The target is FlhD, a bacterial protein that works with FlhC to switch on flagellar genes. The sequence here comes from a member of the Betaproteobacteria and may be one domain of the whole protein. The binder is a nanobody, a single antibody domain that grips its target mainly through three loops, CDR1, CDR2 and CDR3. Every structure and every outcome below is computed; nothing has been measured in an assay.

Target sequence: MGKLELSQVQIANLNMLILIAECAKHDNAIACSRFGLDADQAEFLASLDLQDILSLVTHLGDECLFPPRADLVQVLAWPPQLAGALLMVHPAQAARPVRPACPVDGSALP

Starting nanobody sequence: QVQLVESGGGLAKPGGSLRLSCVATGTITDVFSRGWYRQAPGKDRELVAEISSLGYPDYADSVKGRFTISRDDAKNAVYLQMSDLKSEDTAVYYCNIETVWLEGGEVMSYHYWGQGTRVTVSS

The predicted pose of the binder on its target:
Amino acid sequence: MGKLELSQVQIANLNMLILIAECAKHDNAIACSRFGLDADQAEFLASLDLQDILSLVTHLGDECLFPPRADLVQVLAWPPQLAGALLMVHPAQAARPVRPACPVDGSALP
Amino acid sequence: QVQLVESGGGLAKPGGSLRLSCVATGTITDVFSRGWYRQAPGKDRELVAEISSLGYPDYADSVKGRFTISRDDAKNAVYLQMSDLKSEDTAVYYCNIETVWLEGGEVMSYHYWGQGTRVTVSS
């Protein structure tokens, strides 16, 4: 028995995928809203157990699955008192798809 | 109790083929990978091939293109098709199943091992 050795990027990918998958399992709509997912993405992530997530993480090597938002440095430079409000009006961009409504009560896509 | 039973080893000539099989008895949960390691006399045990829970194979550089790993989940089995065998492939081959879980924010692992099956490649 021992620890599985993972790189720092692999640990980051793992922690994010676990977080998203657990959120999607408990409330698909919240996962879509919180993490910028469409319904199909949330449903896929909700289907994964830890071993599946680790399989994905280790297969990708050191590829970061969660790149920073394009305006990360600007966001980090905002005054702390304003950061919350500014994030609400400056959502993440570029890789954000058109968001379909997350499934509610059996209206799940595919 | 979990037991891994290997078969298919033996003597082969260079350029020949062998197919290793491993069947697990009992129930194993939390499986991350199934695969094969080998140990030649006087050397450390090394990974030969593994296949993940999602079906991603990974091979040692020395066997890429010559060996193929596959699994049959219904039979709880993993296979190693060995082709174009070389004398350097002579070793005891061990079936391995790695299980993983979270404990205190860390990923822990445990390996199940078979008893080994000998492969000898000689003229």
């Amino acid at each position: 028995m021992g620890k599985l050795e993972l790189s720092q990027v692999q640990i980051a990918n793992l922690n994010m995928l676990i977080l998203i998958a657990e959120c999607a399992k408990h409330d698909n709509a919240i996962a879509c809203s919180r993490f910028g997912l469409d319904a199909d993405q949330a449903e896929f992530l909700a289907s994964l157990d830890l071993q599946d997530i680790l399989s994905l993480v280790t297969h990708l090597g050191d590829e970061c699955l969660f790149p920073p938002r394009a305006d990360l440095v600007q966001v980090l430079a905002w005054p702390p008192q304003l950061a919350g409000a500014l994030l609400m009006v400056h959502p993440a961009q570029a890789a954000r798809p058109v968001r379909p409504a997350c499934p509610v009560d059996g209206s799940a896509l595919p | 109790q979990v037991q891994l039973v290997e078969s298919g080893g033996g003597l082969a000539k260079p350029g020949g083929s062998l197919r290793l099989s491993c069947v697990a008895t009992g129930t194993i949960t939390d499986v991350f990978s199934r695969g094969w390691y080998r140990q030649a006399p006087g050397k450390d045990r090394e990974l030969v091939a593994e296949i993940s829970s999602l079906g991603y194979p990974d091979y040692a550089d020395s066997v890429k293109g010559r060996f193929t790993i596959s699994r049959d989940d219904a039979k709880n089995a993993v296979y190693l098709q060995m082709s174009d065998l070389k004398s350097e492939d002579t070793a005891v081959y061990y079936c391995n199943i790695e299980t993983v879980w979270l404990e205190g924010g860390e990923v822990m692992s445990y390996h199940y091992w078979g008893q080994g099956t000998r492969v000898t490649v000689s003229s």

Residues are numbered sequentially along each chain as shown, so the nanobody numbers don't follow an antibody scheme.

The site on FlhD has two parts. One is a helical stretch from L50 to H59, where greasy residues (L50, L54, L56) alternate with polar ones (Q51, D52, S55, T58, H59). The other is the loop at the start of the chain, including M1, G2, K3 and L4. In the starting model, the nanobody's CDR1 and CDR2 lie against the helical stretch, while CDR3 touches both parts. Each variant below is compared with the parent sequence, meaning the best design so far.

What happens when CDR2 and CDR3 change together, as L54H/V100Q? In the parent sequence, the binder's L54 packs against target D52, S55 and L56. Its V100 packs on Q51 and L54 and makes a backbone hydrogen bond to Q51. The variant is predicted to bind far worse, and the model places neither new side chain reliably. Both mutations swap a greasy side chain for a more polar one, which may weaken the packing, but the pair can't show which matters more.

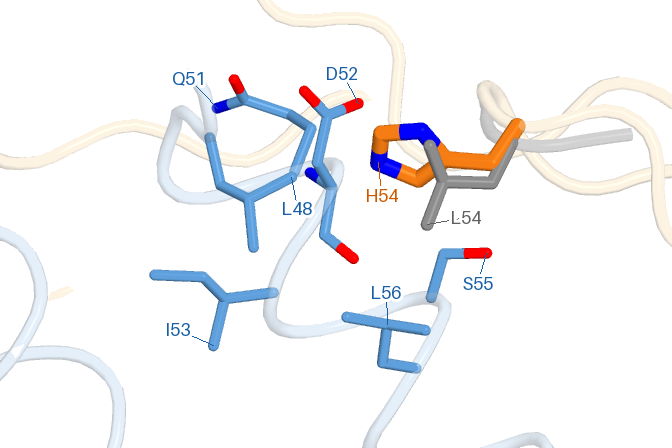
L54H, laid onto the earlier design's pose, near target D52, S55 and L56, with the old side chain gray, the new one orange and the target blue. The close-ups each come from a single predicted structure, whose polar contacts are dashed; only those that persist from model to model count as bonds in the text.

What does D30P do in CDR1? The binder's D30 rests against target Q51. This variant comes out behind in the prediction, and P30 has no dependable position in the model. Proline is rigid and lacks aspartate's polar group, so it may suit this loop poorly.

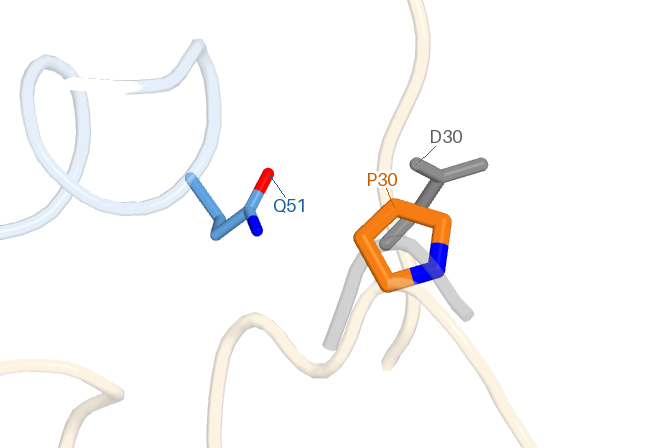
D30P beside target Q51.

Can a smaller greasy residue stand in for an aromatic one, as in F32L? The binder's F32, also in CDR1, packs on target L54 and T58. The variant is predicted to bind worse, with no trustworthy placement for L32. Leucine is still hydrophobic but lacks the flat ring, so the ring's surface is probably part of what counts.

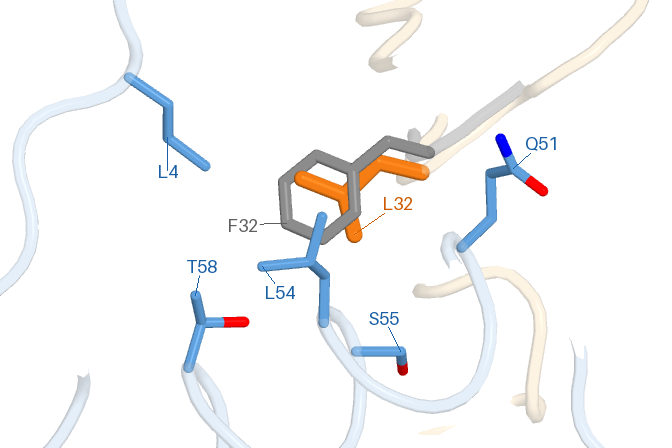
F32L near target L54, S55 and T58.

What does one extra methyl group do at the far end of CDR3, in S109T? The binder's S109 pairs backbone to backbone with target G2. Here the prediction is level with the parent sequence, which stays as it is. T109 keeps the backbone pairing and adds packing on G2 and K3. The main bond doesn't depend on the side chain, which may be why so little changes.

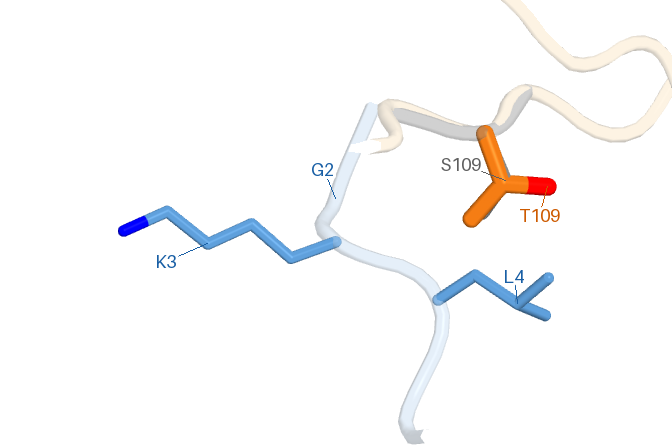
S109T beside target G2 and K3.

How does CDR2 take a large aromatic ring, in S53F? The binder's S53 is small and polar, with hydrogen bonds to the backbone of target Q51 and to D52. The variant comes out far behind in the prediction, and F53 can't be placed with confidence. Phenylalanine's side chain can't form those hydrogen bonds and is much bulkier, so both polarity and size probably count against it.

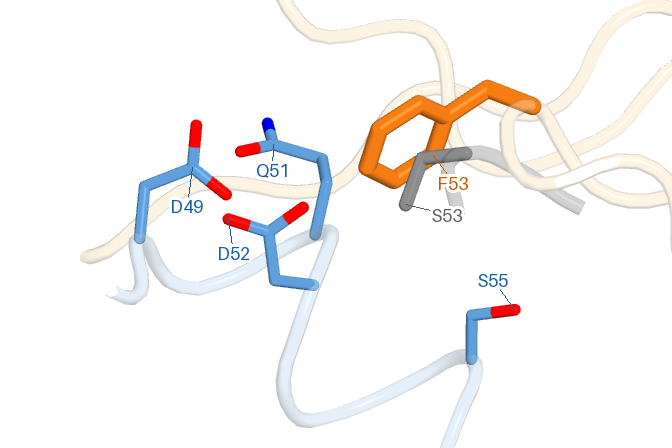
S53F near target Q51, D52 and S55.

What if two neighbors in CDR3 change at once, as M108H/S109K? The binder's M108 makes only slight contact with target M1, G2 and K3, while S109 holds its backbone pairing with G2. The pair is predicted to bind far worse, and neither new residue settles into a reliable position. A lysine here would sit near the target's own K3, so like charges may repel, though the two mutations can't be separated.

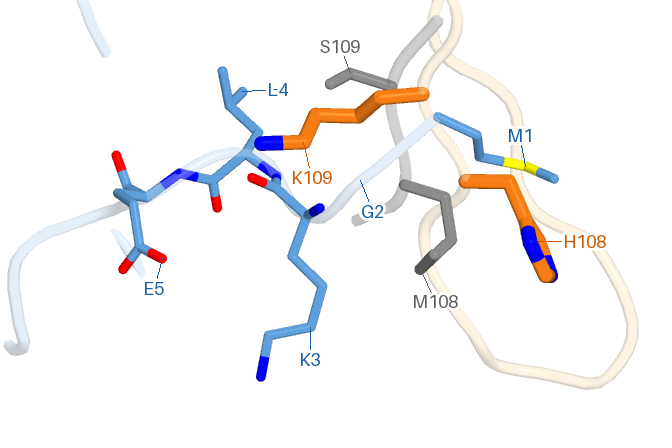
M108H/S109K, laid onto the earlier design's pose, near target M1, G2 and K3.

Does a larger polar side chain work in CDR2, in S52N? The binder's S52 hydrogen-bonds to target S55 and packs against it. The prediction shows no real difference. N52 keeps the packing but not the hydrogen bond. Nearby, S53 gains a hydrogen bond to S55, while Y56 gives up its packing on S55 and L56. These gains and losses may roughly cancel.

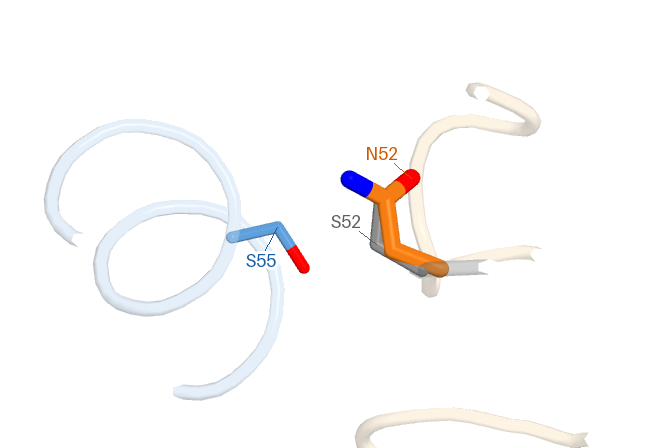
S52N beside target S55.

What does an aromatic residue do in the middle of CDR2, in L54Y? The binder's L54 packs on target D52, S55 and L56. The variant ranks about even with the parent sequence. Y54 reaches L48 as well as D52 and L56, but loses S55. Tyrosine's large ring offers plenty of greasy surface, which may make up for the changed contacts.

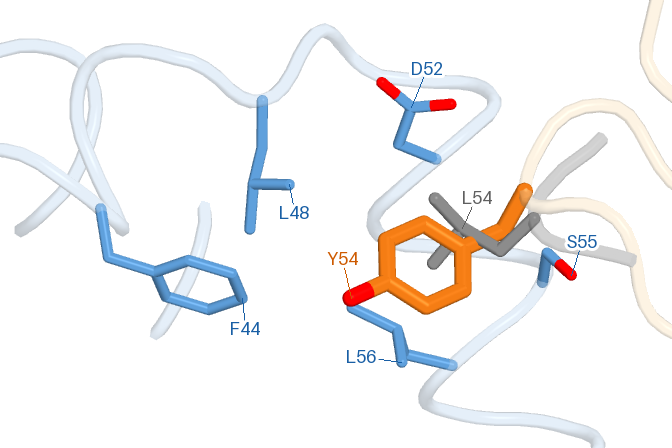
L54Y among target L48, D52, S55 and L56.

Is the tyrosine at the end of this patch needed, or will Y56L do? The binder's Y56 packs on target S55, L56 and H59. The outcome is nearly unchanged, even though L56 on the binder keeps only the contact with H59. The lost contacts seem to contribute little in this model.

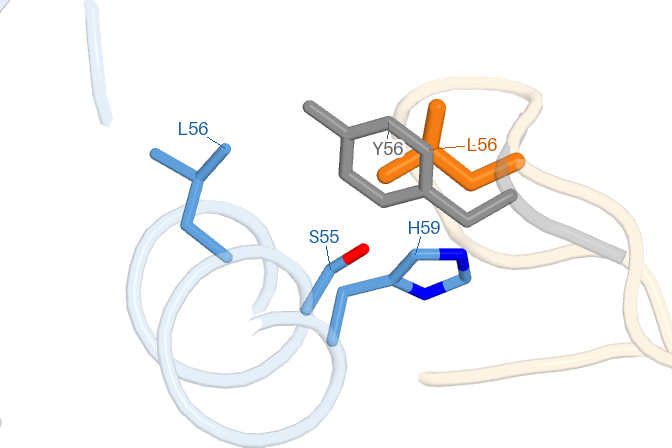
Y56L near target S55, L56 and H59.

What about proline at the same position, in Y56P? The tyrosine's contacts are again target S55, L56 and H59. Once more the prediction is a near tie. P56 just grazes H59. The binder's L54 gains a backbone hydrogen bond to S55 but loses its packing there, and S53 loses its bond to the backbone of Q51. With both replacements level, the position looks tolerant.

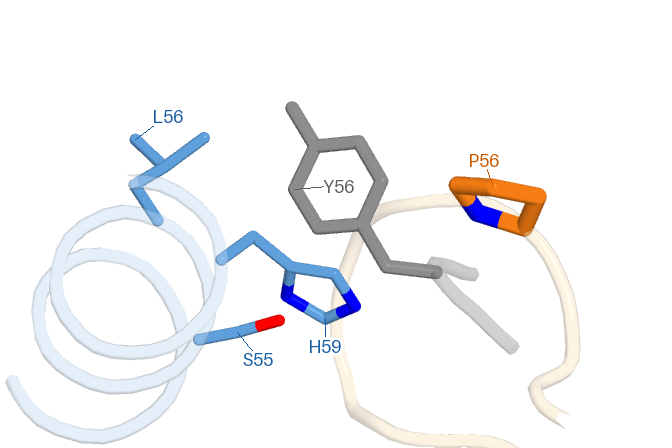
Y56P near target S55, L56 and H59.

Can position 54 be small and polar, as in L54N? The binder's L54 still packs on target D52, S55 and L56. The variant comes out behind in the prediction, and N54 has no reliable placement. Asparagine offers less greasy surface than leucine, a likely handicap beside L56.

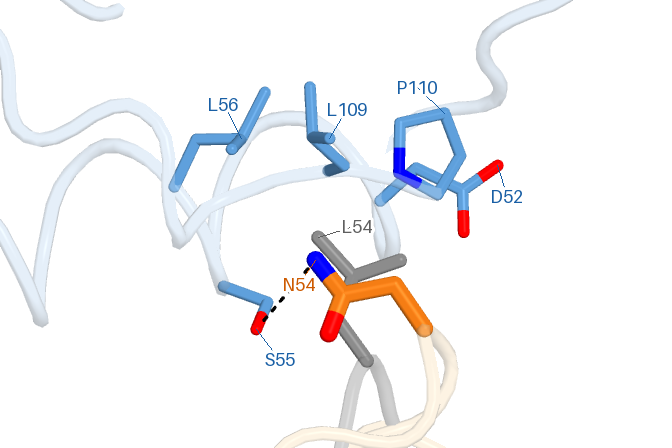
L54N near target D52, S55 and L56.

What if position 54 stays greasy but becomes longer and more flexible, as in L54M? The starting contacts are the same three target residues. This variant comes out ahead in the prediction, so M54 joins the parent sequence. It keeps all three contacts, adds L48, and its backbone now hydrogen-bonds to S55. Methionine's length and flexibility probably help it cover more of the surface.

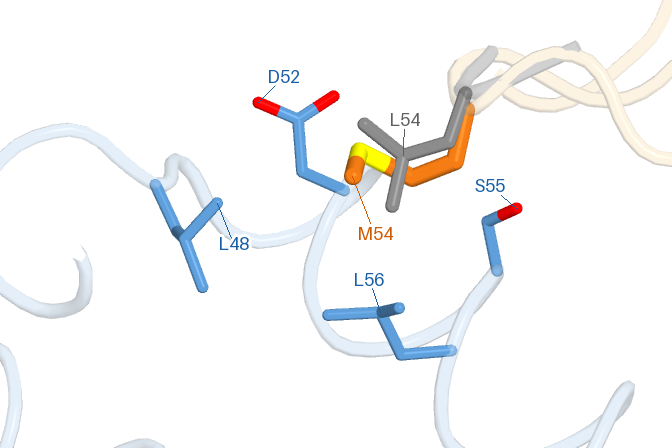
L54M among target L48, D52, S55 and L56.

Does a shorter acid serve as well in CDR3, in E106D? The binder's E106 packs on target K3. The result is a draw, and the parent sequence keeps its glutamate. D106 also packs on K3 and forms a salt bridge with it. Either acid can offer a negative charge to the positive lysine, which fits the small difference.

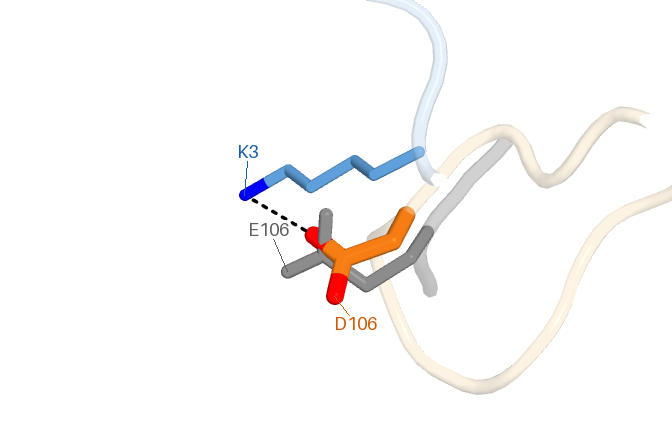
E106D beside target K3.

If an aromatic ring suits position 32, does a bigger one, F32W? The binder's F32 now packs on target L54 and S55. The variant is predicted to bind far worse, with W32 left in no settled position. Tryptophan is aromatic too, so its greater size is the likelier problem.

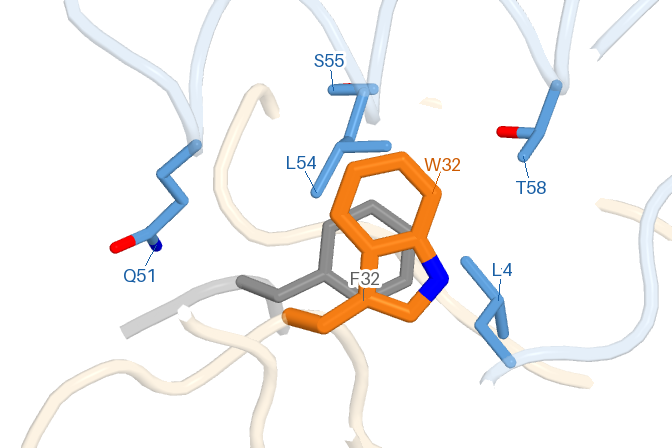
F32W near target L4, L54 and S55.

Could a long, positively charged side chain reach further from CDR2, in S52R? The binder's S52 hydrogen-bonds to target S55. The variant is predicted to bind worse. R52 does find new partners, with a hydrogen bond to T58 and packing on H59. Around it, though, S53 loses its bond to the Q51 backbone, and M54 and Y56 lose their packing on S55. The bulk of arginine may disturb these neighbors.

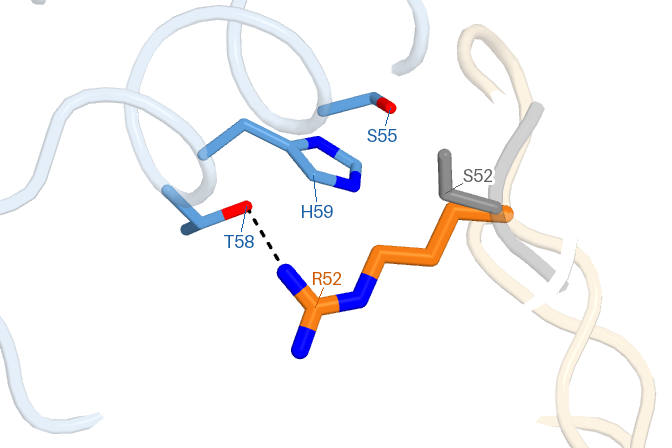
S52R near target S55, T58 and H59.

What do D30N/V100T do together, in CDR1 and CDR3? The binder's D30 packs on target Q51. V100 packs on Q51 and L54 and has a backbone hydrogen bond to Q51. The pair is predicted to bind better, and both mutations carry forward. N30 only brushes Q51, but T100 keeps the backbone bond, adds a hydrogen bond to Q51 and still packs on L54. Elsewhere, F32 gains L4 and S52 packs on S55. Threonine's hydroxyl may suit polar Q51, but the two mutations aren't tested apart.

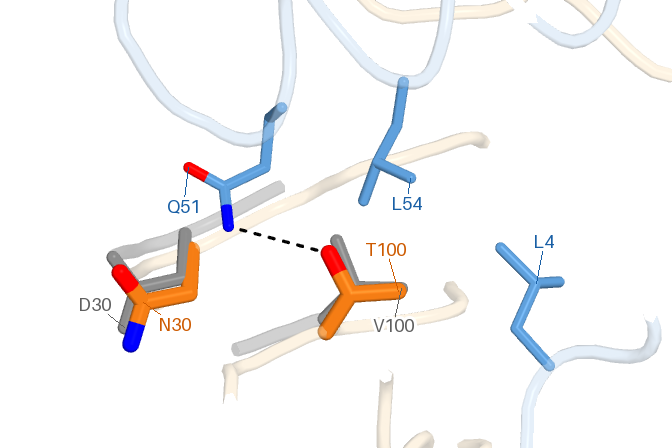
D30N/V100T near target L4, Q51 and L54.

Does S109T behave differently in this new parent sequence? The binder's S109 still pairs its backbone with target G2. Again the prediction barely moves, and S109 stays. T109 keeps the pairing and packs on K3, while S52 loses its packing on S55. As before, the unchanged backbone bond may explain the small effect.

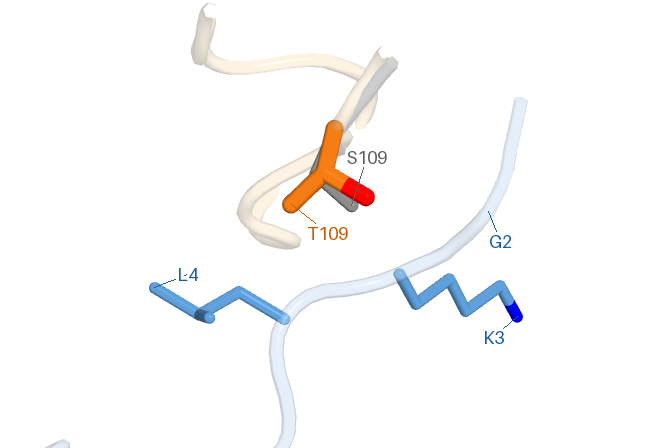
S109T beside target G2 and K3.

What if two greasy contacts become polar or charged, as F32S/M54R? The binder's F32 packs on target L4, L54 and S55. M54 covers L48, D52, S55 and L56, with a backbone hydrogen bond to S55. The variant comes out far behind in the prediction, and neither new side chain can be placed reliably. Losing greasy surface at both positions is a probable cause, though the shares can't be divided.

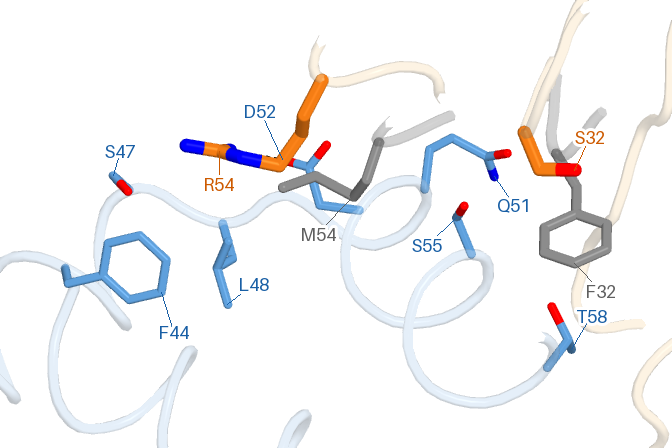
F32S/M54R near target L48, D52 and S55.

What does a methyl group add in CDR2, in S52T? The binder's S52 hydrogen-bonds to target S55 and packs on it. The variant comes out ahead in the prediction, so T52 enters the parent sequence. The listed contacts are the same as before, so they don't explain the gain. Threonine keeps the hydroxyl and adds a little greasy surface, which may help.

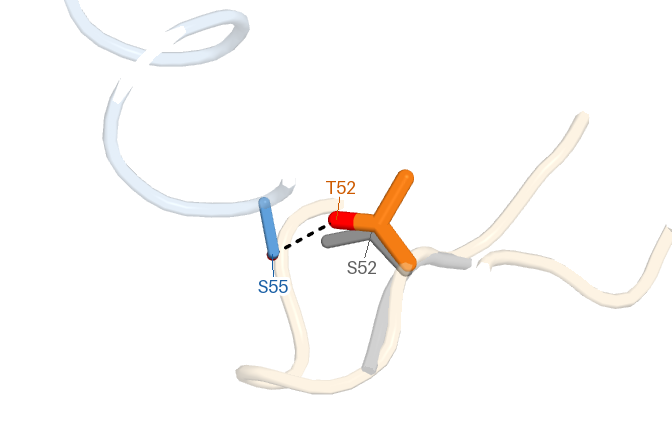
S52T beside target S55.

The best design therefore carries D30N, S52T, L54M and V100T, and is predicted to bind far better than the starting nanobody. Confidence in its modelled interface is only moderate.

Final nanobody sequence: QVQLVESGGGLAKPGGSLRLSCVATGTITNVFSRGWYRQAPGKDRELVAEITSMGYPDYADSVKGRFTISRDDAKNAVYLQMSDLKSEDTAVYYCNIETTWLEGGEVMSYHYWGQGTRVTVSS

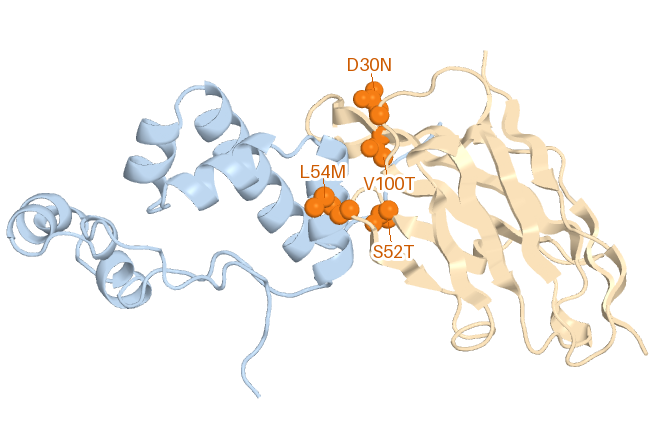
The whole final complex, with the target pale blue, the binder pale orange and the side chains that differ from the start shown as orange spheres.

What does this target want from a binder? Over the helical stretch, the predictions favor phenylalanine at position 32, since leucine is too little and tryptophan apparently too much. Position 54 favors a flexible, greasy side chain. Methionine does best, tyrosine matches leucine, and asparagine falls behind. Histidine and arginine appear only in poor pairs, so their own effects remain unclear.

Beside target S55, position 52 favors a compact side chain with a hydroxyl: threonine leads, asparagine matches serine, and arginine is worse. Position 53 is best kept small and polar, facing Q51 and D52, and a bulky aromatic is one to avoid. Position 56 tolerates change. Threonine at 100 looks promising against Q51 and L54, but its benefit is tied to D30N. Proline at 30 is unfavorable.

Along the target's first loop, an acid at 106 suits K3, and either length serves. Position 109 accepts serine or threonine while its backbone pairs with G2; lysine there is doubtful, having been tried only alongside M108H. W101, L102, V107 and Y110 also touch the target in the final model, on M1, L50, L4 and L54. None of them is varied here, so their importance remains an open question.